# Binding around an exposed leucine on an acyl carrier protein

A leucine stood out from a helix in the middle of this site, with valines nearby and charged residues toward either end. The target was the acyl carrier protein of Arachnia, possibly a single domain of it, and the binder was a 92-residue minibinder.

Target sequence: MDVEMVETALIDHLVETYLDGDKDGLTPETPLLELNILDSVEILSVVRFIHDRFGKAVPLTRVVPENFSTVRRIRDIILEGEEENR

Starting binder sequence: SAEAQFKFNVLAEPYLKIAPNVQDPDVNPLLDKHARSLARDLDAAESLDEIVDAQYTFLDNLKEDVAEKVGGDPELLAKFLEVVEEIIEDIQ

Here is the predicted structure of the unmutated complex.
């Protein structure tokens, strides 16, 4: 999976779902939890989105608020587990 | 905190059992609605008994709304109820 494609898909989803299409100020480093862009239920909805969009089942042990603090952190979860080069 | 993480897991486990196994545009909003109520009840809970009560309240309310919303689709409703019964069996 391409890093830029994953990041773009995440940003597009969050903007459409939680920010009414307003991309202003949403970057991979935007603190999603501190700004109340995501809450506990929305974290779980994002896990559902990751499964639907990328076919990736995020391990329950990785479903913790810290891992969903920024788009960059969420991207890393999606790309993790496919660390191999083949 | 350990308590916050435990309460998050209590929310996450049933949600993630239902969502991928019962994917439906009529069910998903109801799941999210009642998951928010569960999150509030868990935040207020001060005992294991209150946590268990919150879990049953969530499941009962979700079942009622789903049955009303998709009761005309008996195959979908049966699949949803099967998943809910599995969750209930896991609650001690």
């Amino acid at each position: 999976m391409d890093v830029e494609m994953v990041e773009t898909a995440l940003i597009d989803h969050l903007v459409e779902t939680y920010l009414d299409g307003d991309k202003d100020g949403l970057t991979p480093e935007t603190p999603l939890l501190e700004l109340n862009i995501l809450d506990s239920v929305e974290i779980l909805s994002v896990v559902r989105f990751i499964h639907d969009r990328f076919g990736k089942a995020v391990p329950l042990t990785r479903v913790v608020p810290e891992n969903f603090s920024t788009v960059r952190r969420i991207r890393d979860i999606i790309l993790e587990g496919e660390e191999e080069n083949r | 905190s350990a308590e916050a993480q435990f309460k998050f897991n209590v929310l996450a486990e049933p949600y993630l059992k239902i969502a991928p196994n019962v994917q439906d545009p009529d069910v998903n909003p109801l799941l999210d609605k009642h998951a928010r109520s569960l999150a509030r009840d868990l935040d207020a809970a001060e005992s294991l008994d209150e946590i268990v009560d919150a879990q049953y309240t969530f499941l009962d309310n979700l079942k009622e709304d789903v049955a009303e919303k998709v009761g005309g689709d008996p195959e979908l409703l049966a699949k949803f109820l099967e998943v809910v019964e599995e969750i209930i069996e896991d609650i001690q």

All structures and all changes in binding were computational predictions, and none was checked by measurement.

In the starting model, Phe8, Leu11, Ala12, Tyr15 and Leu16 on binder helix 1 surrounded that leucine, target Leu44. Binder helix 2 covered target Val41 and formed salt bridges from Asp32 to target Arg48 and from Arg36 to target Asp39 and Glu42.

Each trial altered the parent sequence, meaning the best design up to that point. Below, residues belong to the binder unless marked as the target's.

## The hydrophobic patch and its rim

Trial 1 combined Phe8→Glu, Ala19→Arg, Arg36→Phe and Ala39→Pro, and the modelled interaction became much weaker. The variant could not be placed reliably and was discarded. Phe8 had rested against target Ser40, Leu44, Val63 and Pro65, a largely nonpolar surface that probably suited a carboxylate poorly. Arg19 near target Arg48, the loss of Arg36's salt bridges and a proline in helix 2 were also plausible costs.

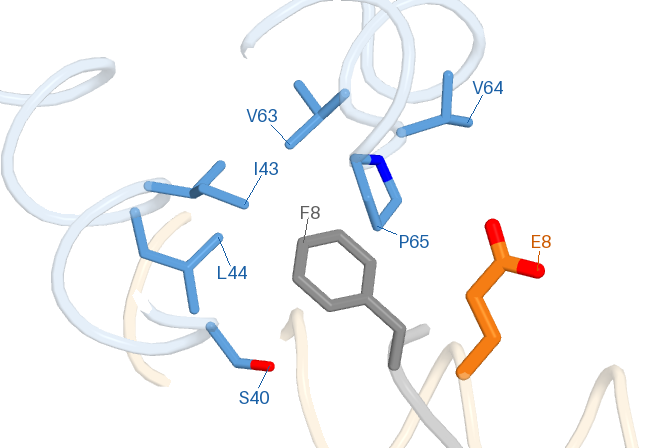
Phe8→Glu laid onto the parent pose beside target Leu44, Val63 and Pro65, with the old side chain gray, the new one orange and target residues blue. Here and below, any dashes link polar atoms that lie close in one sampled model; the discussion ignores those that don't recur across predictions.

Trial 2 introduced Gln5→Met, Pro25→Glu, Ala39→Met and Lys79→Ile, a set predicted to be advantageous. Gln5 and Ala39 had only grazed the target, whereas Met5 lay against target Val64 and Pro65, and Met39 against target Asp39, Ser40 and Val41. Positions 25 and 79 made no lasting contact. The flexible, nonpolar methionines probably extended the covered surface, although neither was tested alone. All four substitutions were carried forward.

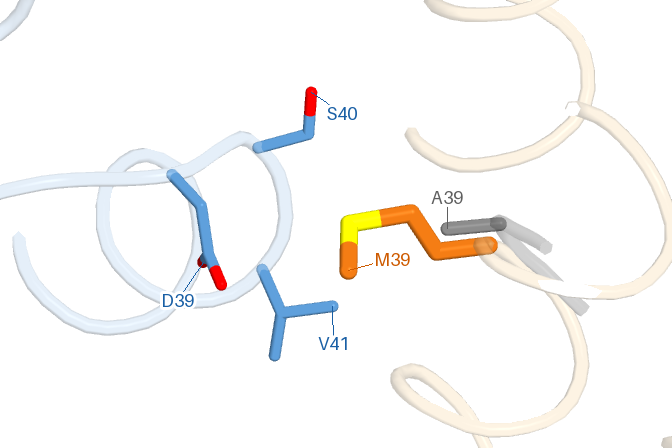
Ala39→Met with target Asp39, Ser40 and Val41.

With Gln23→Asp, Asp26→Glu, Arg36→His and Lys63→Leu, trial 3 was superior by the score. His36 stayed against target Val41 and replaced the arginine's salt bridges with a hydrogen bond to target Asp39. Loop residue 23 lost its hydrogen bond to target Asp52 and set a like charge near it, while positions 26 and 63 stayed off the interface. Those changes did not explain the gain, but contacts elsewhere suggested a closer fit: Phe8 reached target Ile43, Leu11 target Val41, and Tyr15 target Ser45. This variant became the parent sequence.

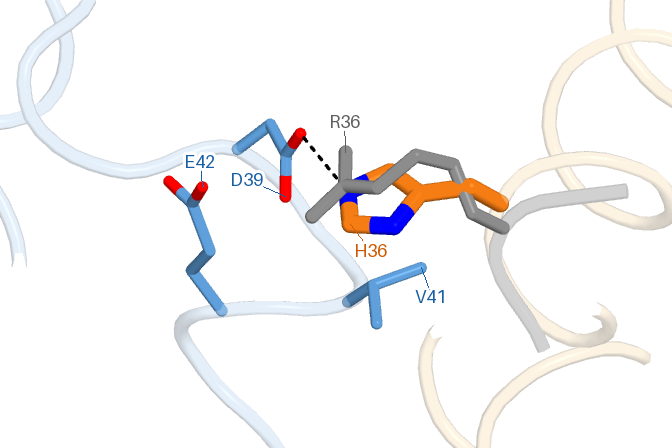
Arg36→His with target Asp39, Val41 and Glu42.

Trial 4 made Phe8→His, Tyr15→Pro, Leu16→Val and Asp32→Glu, which were predicted to be severely damaging. No dependable complex emerged, and the parent sequence stayed. Histidine offered a more polar ring to target Ile43, Val63 and Pro65, and valine had less reach toward target Leu44 and Val47. Proline may also have distorted helix 1. Asp32 had made only glancing contact in this parent.

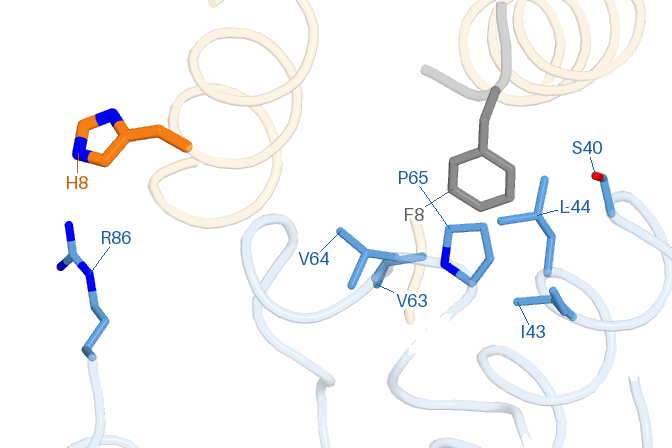
Phe8→His laid onto the parent pose, with target Ile43, Leu44, Val63 and Pro65.

## Around target Arg48 and Leu44

In trial 5, Ala19→Ser, Pro20→Ala and Ala78→Glu made the modelled interaction stronger. Ser19 touched target Arg48 more lightly than alanine had, and positions 20 and 78 had no steady partner, so their contacts gave no clear reason. Removing a proline may have steadied the end of helix 1. All three were kept, and in the new parent sequence target Arg48 had a hydrogen bond with Tyr15 and a salt bridge with Asp32.

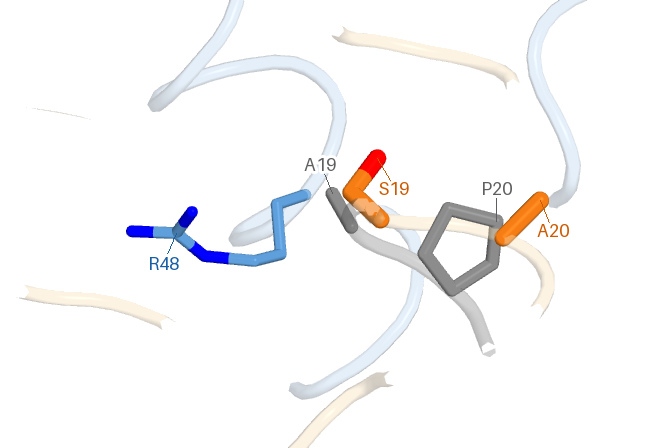
Ala19→Ser and Pro20→Ala with target Arg48.

Trial 6, comprising Tyr15→Asn, Asn28→Gly and His36→Phe, was far inferior by the score. Its placement was uncertain, and it was dropped. Asparagine was probably too short to cover target Leu44 and Ser45 while reaching target Arg48. Glycine removed another side chain from that arginine, and phenylalanine could not hydrogen-bond to target Asp39.

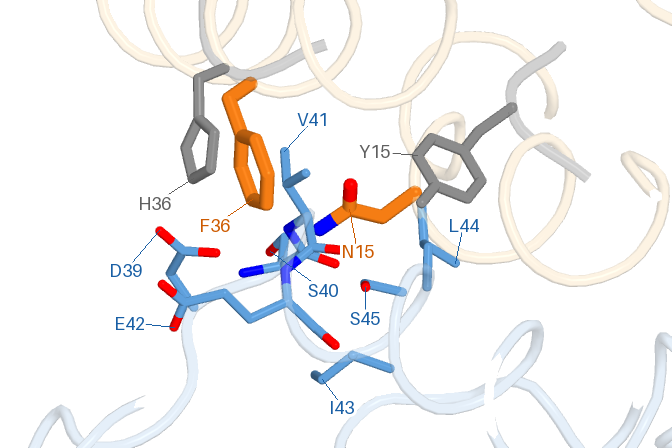
Tyr15→Asn and His36→Phe overlaid on the parent pose, with target Asp39, Val41, Leu44 and Ser45.

Tyr15→Ala, Asn28→Ser and Leu31→Met followed in trial 7 and greatly weakened the modelled interaction. The variant had no trustworthy pose and was set aside. All three positions had bordered target Arg48, Leu31 only faintly. Losing the tyrosine's ring and hydroxyl seemed the likeliest cost, though Asn28 had again changed with it.

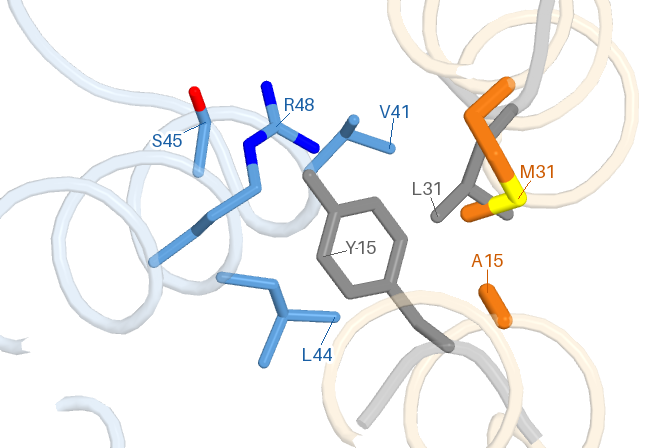
Tyr15→Ala and Leu31→Met on the parent pose, with target Val41, Leu44, Ser45 and Arg48.

Trial 8 brought Leu11→Ile, Leu16→Ala, Asp23→Tyr and Leu31→Gln, together predicted to be highly damaging. The binding geometry was unresolved, and nothing was retained. Leu16 had spanned target Leu44, Val47 and Val63, a nonpolar surface that a methyl group probably left uncovered. A bulky Tyr23 beside target Arg48 may have added strain.

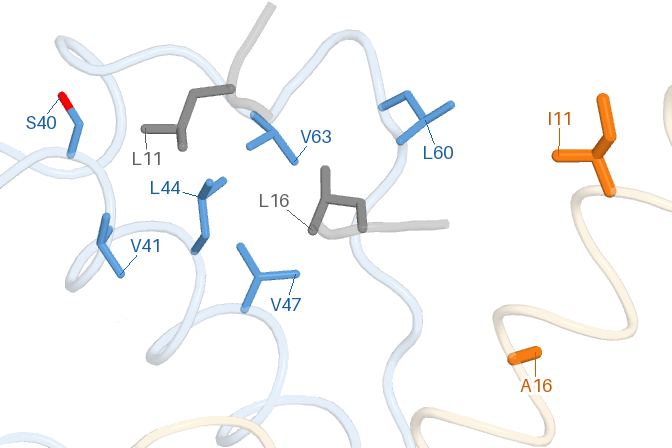
Leu16→Ala and Leu11→Ile on the parent pose, with target Val41, Leu44, Val47 and Val63.

After Phe8→Leu, Tyr15→Phe and Asp32→Trp in trial 9, the modelled interaction was much weaker. No convincing pose was found, and the parent sequence stood. Phe15 and Trp32 lacked the hydroxyl and carboxylate that had held target Arg48, while Leu8 offered less surface to target Val63 and Pro65. Hydrophobic side chains alone were apparently not enough.

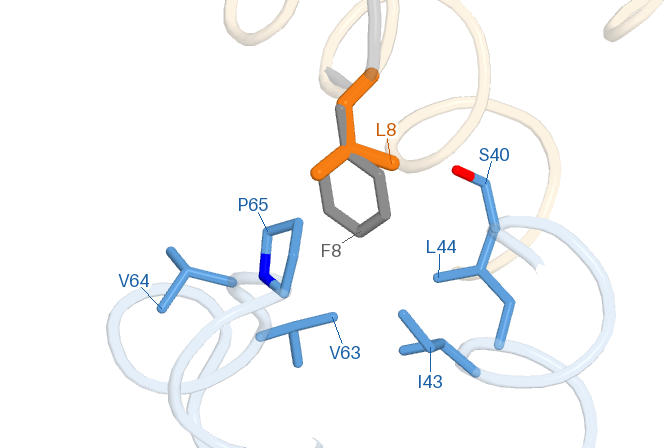
Phe8→Leu overlaid on the parent pose, with target Ser40, Ile43, Val63 and Pro65.

## Target Val41 and its neighbours

Trial 10 joined Met5→Arg, Leu11→Ile, Ala12→Ser and Asp23→Pro, and was inferior by the score. Arg5 let go of target Val64 and Pro65. Ile11 only brushed target Val41 and Leu44, perhaps because it branches closer to the backbone than leucine. Ser12 still met target Leu44, while Pro23 lost contact with target Arg48. Any relief from removing the like charge near target Asp52 was apparently outweighed, and the set was rejected.

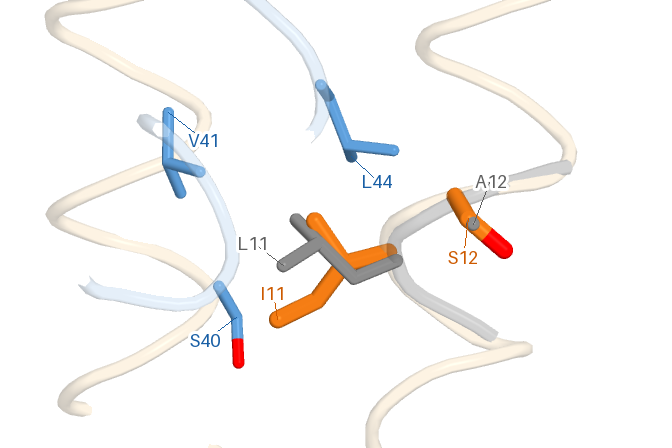
Leu11→Ile and Ala12→Ser with target Ser40, Val41 and Leu44.

In trial 11, Phe6→Ile, Asn28→Asp, Leu30→Ile and His36→Arg were predicted to be very damaging. The variant lacked a reliable pose and was not kept. The old contacts explained little, since the starting design had accommodated Arg36 and an aspartate might have suited target Arg48. Phe6 and Leu30 had no steady target contact but may have supported the binder's fold.

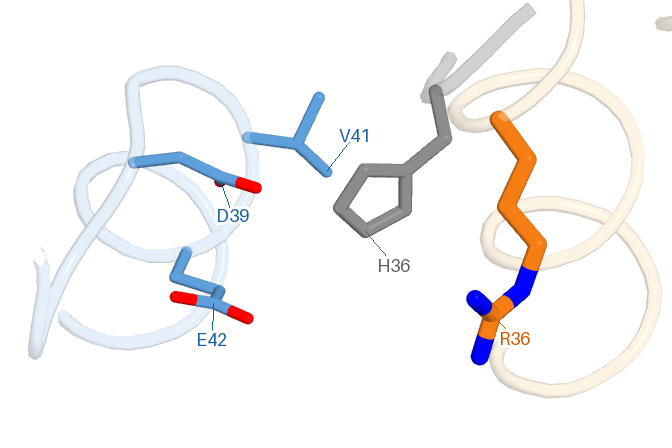
His36→Arg laid onto the parent pose, with target Asp39, Val41 and Glu42.

Trial 12 applied Leu11→Lys, Ser19→Asp and Asp23→Asn, and the modelled interaction weakened sharply. The complex was poorly defined, and the parent sequence remained. Lysine put a charge where leucine had covered target Ser40, Val41 and Leu44, probably a greater cost than the peripheral changes near target Arg48.

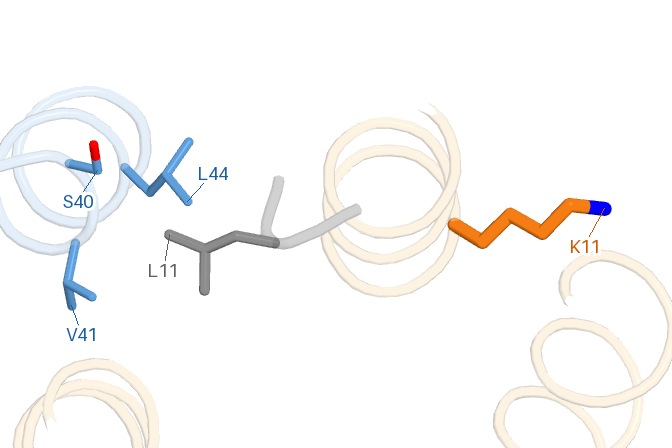
Leu11→Lys on the parent pose, with target Ser40, Val41 and Leu44.

Leu11→Asn, Tyr15→Val, Leu16→Phe and Asn28→Asp left trial 13 far inferior by the score. It yielded no credible arrangement and was discarded. Around target Leu44, position 11 had become polar, 15 shorter and 16 bulkier, which together probably spoiled the fit.

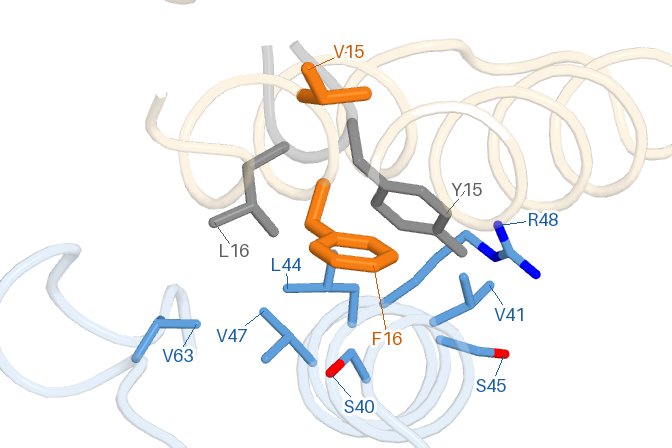
Leu16→Phe and Tyr15→Val overlaid on the parent pose, with target Leu44, Val47, Arg48 and Val63.

## Along the target helix

Trial 14 tested Leu11→Tyr, Asp23→Arg, Asn28→Leu and Met39→Gln, a combination predicted to be strongly damaging. Its pose was doubtful, and it was dropped. Tyr11 may have crowded target Val41 and Leu44, while Gln39 made the packing at target Val41 more polar. Target Arg48 would also have faced a positive charge and a nonpolar side chain.

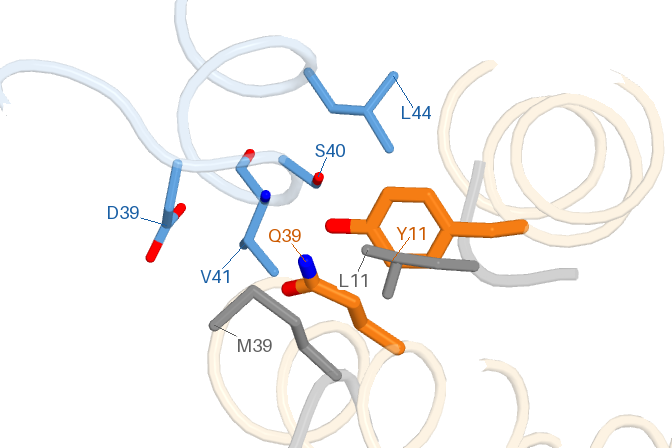
Met39→Gln and Leu11→Tyr with target Asp39, Ser40, Val41 and Leu44.

In trial 15, Met5→Phe, Leu11→Met, Tyr15→Phe and Ser19→Asn gave a far weaker modelled interaction. New contacts could not be assigned with confidence, and none of the substitutions was adopted. As in trial 9, Phe15 could not hydrogen-bond to target Arg48, but altered shapes at positions 5 and 11 could equally have mattered.

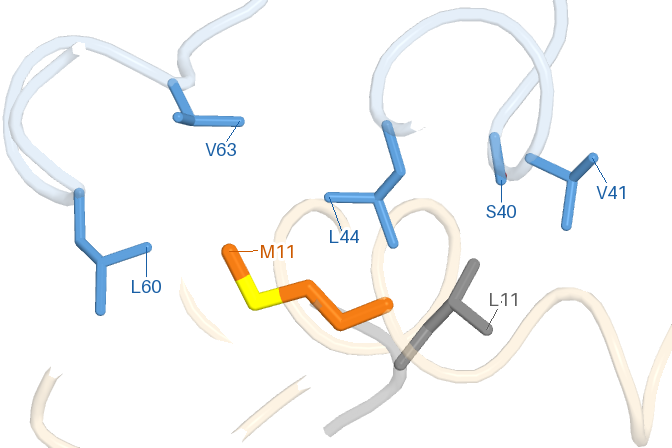
Leu11→Met with target Ser40, Val41, Leu44, Leu60 and Val63.

Trial 16 carried Leu11→Tyr, Ala12→Val, Asp23→His and Asn28→Asp, and proved greatly inferior by the score. No secure placement resulted, so the parent sequence held. Enlarging adjacent residues that faced target Leu44 may have pushed helix 1 away, while the other substitutions altered the surroundings of target Arg48.

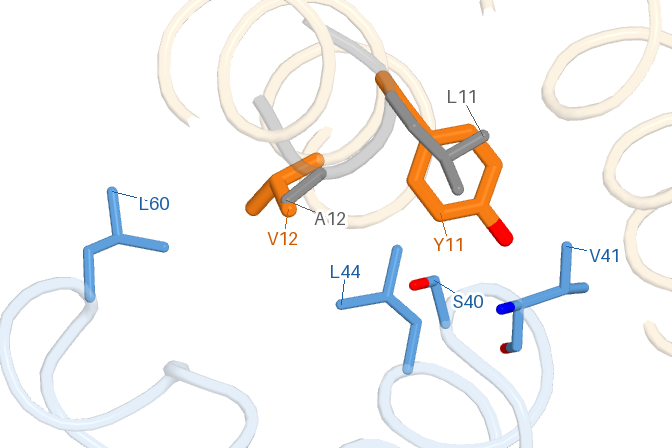
Leu11→Tyr and Ala12→Val with target Ser40, Val41, Leu44 and Leu60.

With Leu16→Pro, Asn28→Glu, Ala35→Gln and His36→Ala, trial 17 weakened the modelled interaction severely. The variant had no well-defined pose and was rejected. Proline probably disturbed helix 1 and its contact with target Leu44, Val47 and Val63. Gln35 added bulk against target Val41, and Ala36 could not hydrogen-bond to target Asp39.

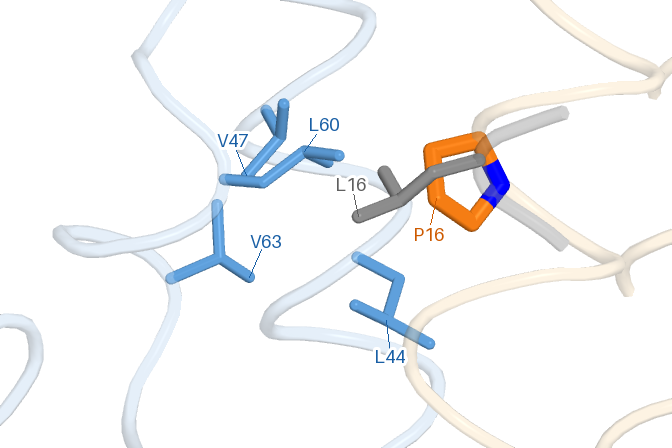
Leu16→Pro laid onto the parent pose, with target Leu44, Val47, Leu60 and Val63.

## The interface as a whole

The best design came from trial 5 and included the substitutions of trials 2 and 3. It was far superior to the start by the score, and its interface was predicted with confidence.

Final binder sequence: SAEAMFKFNVLAEPYLKISANVDDEEVNPLLDKHAHSLMRDLDAAESLDEIVDAQYTFLDNLLEDVAEKVGGDPELLEIFLEVVEEIIEDIQ

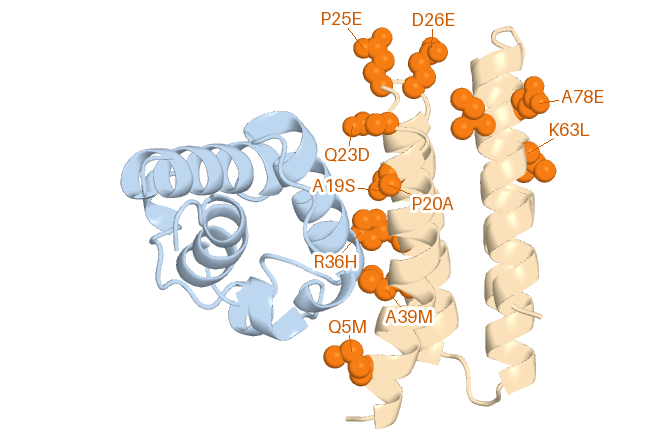
The final complex, with the target pale blue, the binder pale orange and side chains that differ from the start as orange spheres.

Because substitutions always came in groups, preferences at single positions remained inferences. The predictions favored a closely fitted nonpolar face, with Leu11, a small residue at 12, Tyr15 and Leu16 around target Leu44, and Phe8 against target Ile43, Val63 and Pro65. At the edges they favored methionines at 5 and 39 and a compact Ala35 against target Val41. The preferred polar partners were Tyr15, Asn28 and Asp32 for target Arg48, and His36 for target Asp39.

The predictions argued against polar or charged residues at 8 and 11, resized side chains around target Leu44, loss of the Tyr15 hydroxyl, and prolines in the contacting helices. They favored keeping the central contacts intact and extending the packing at the rim.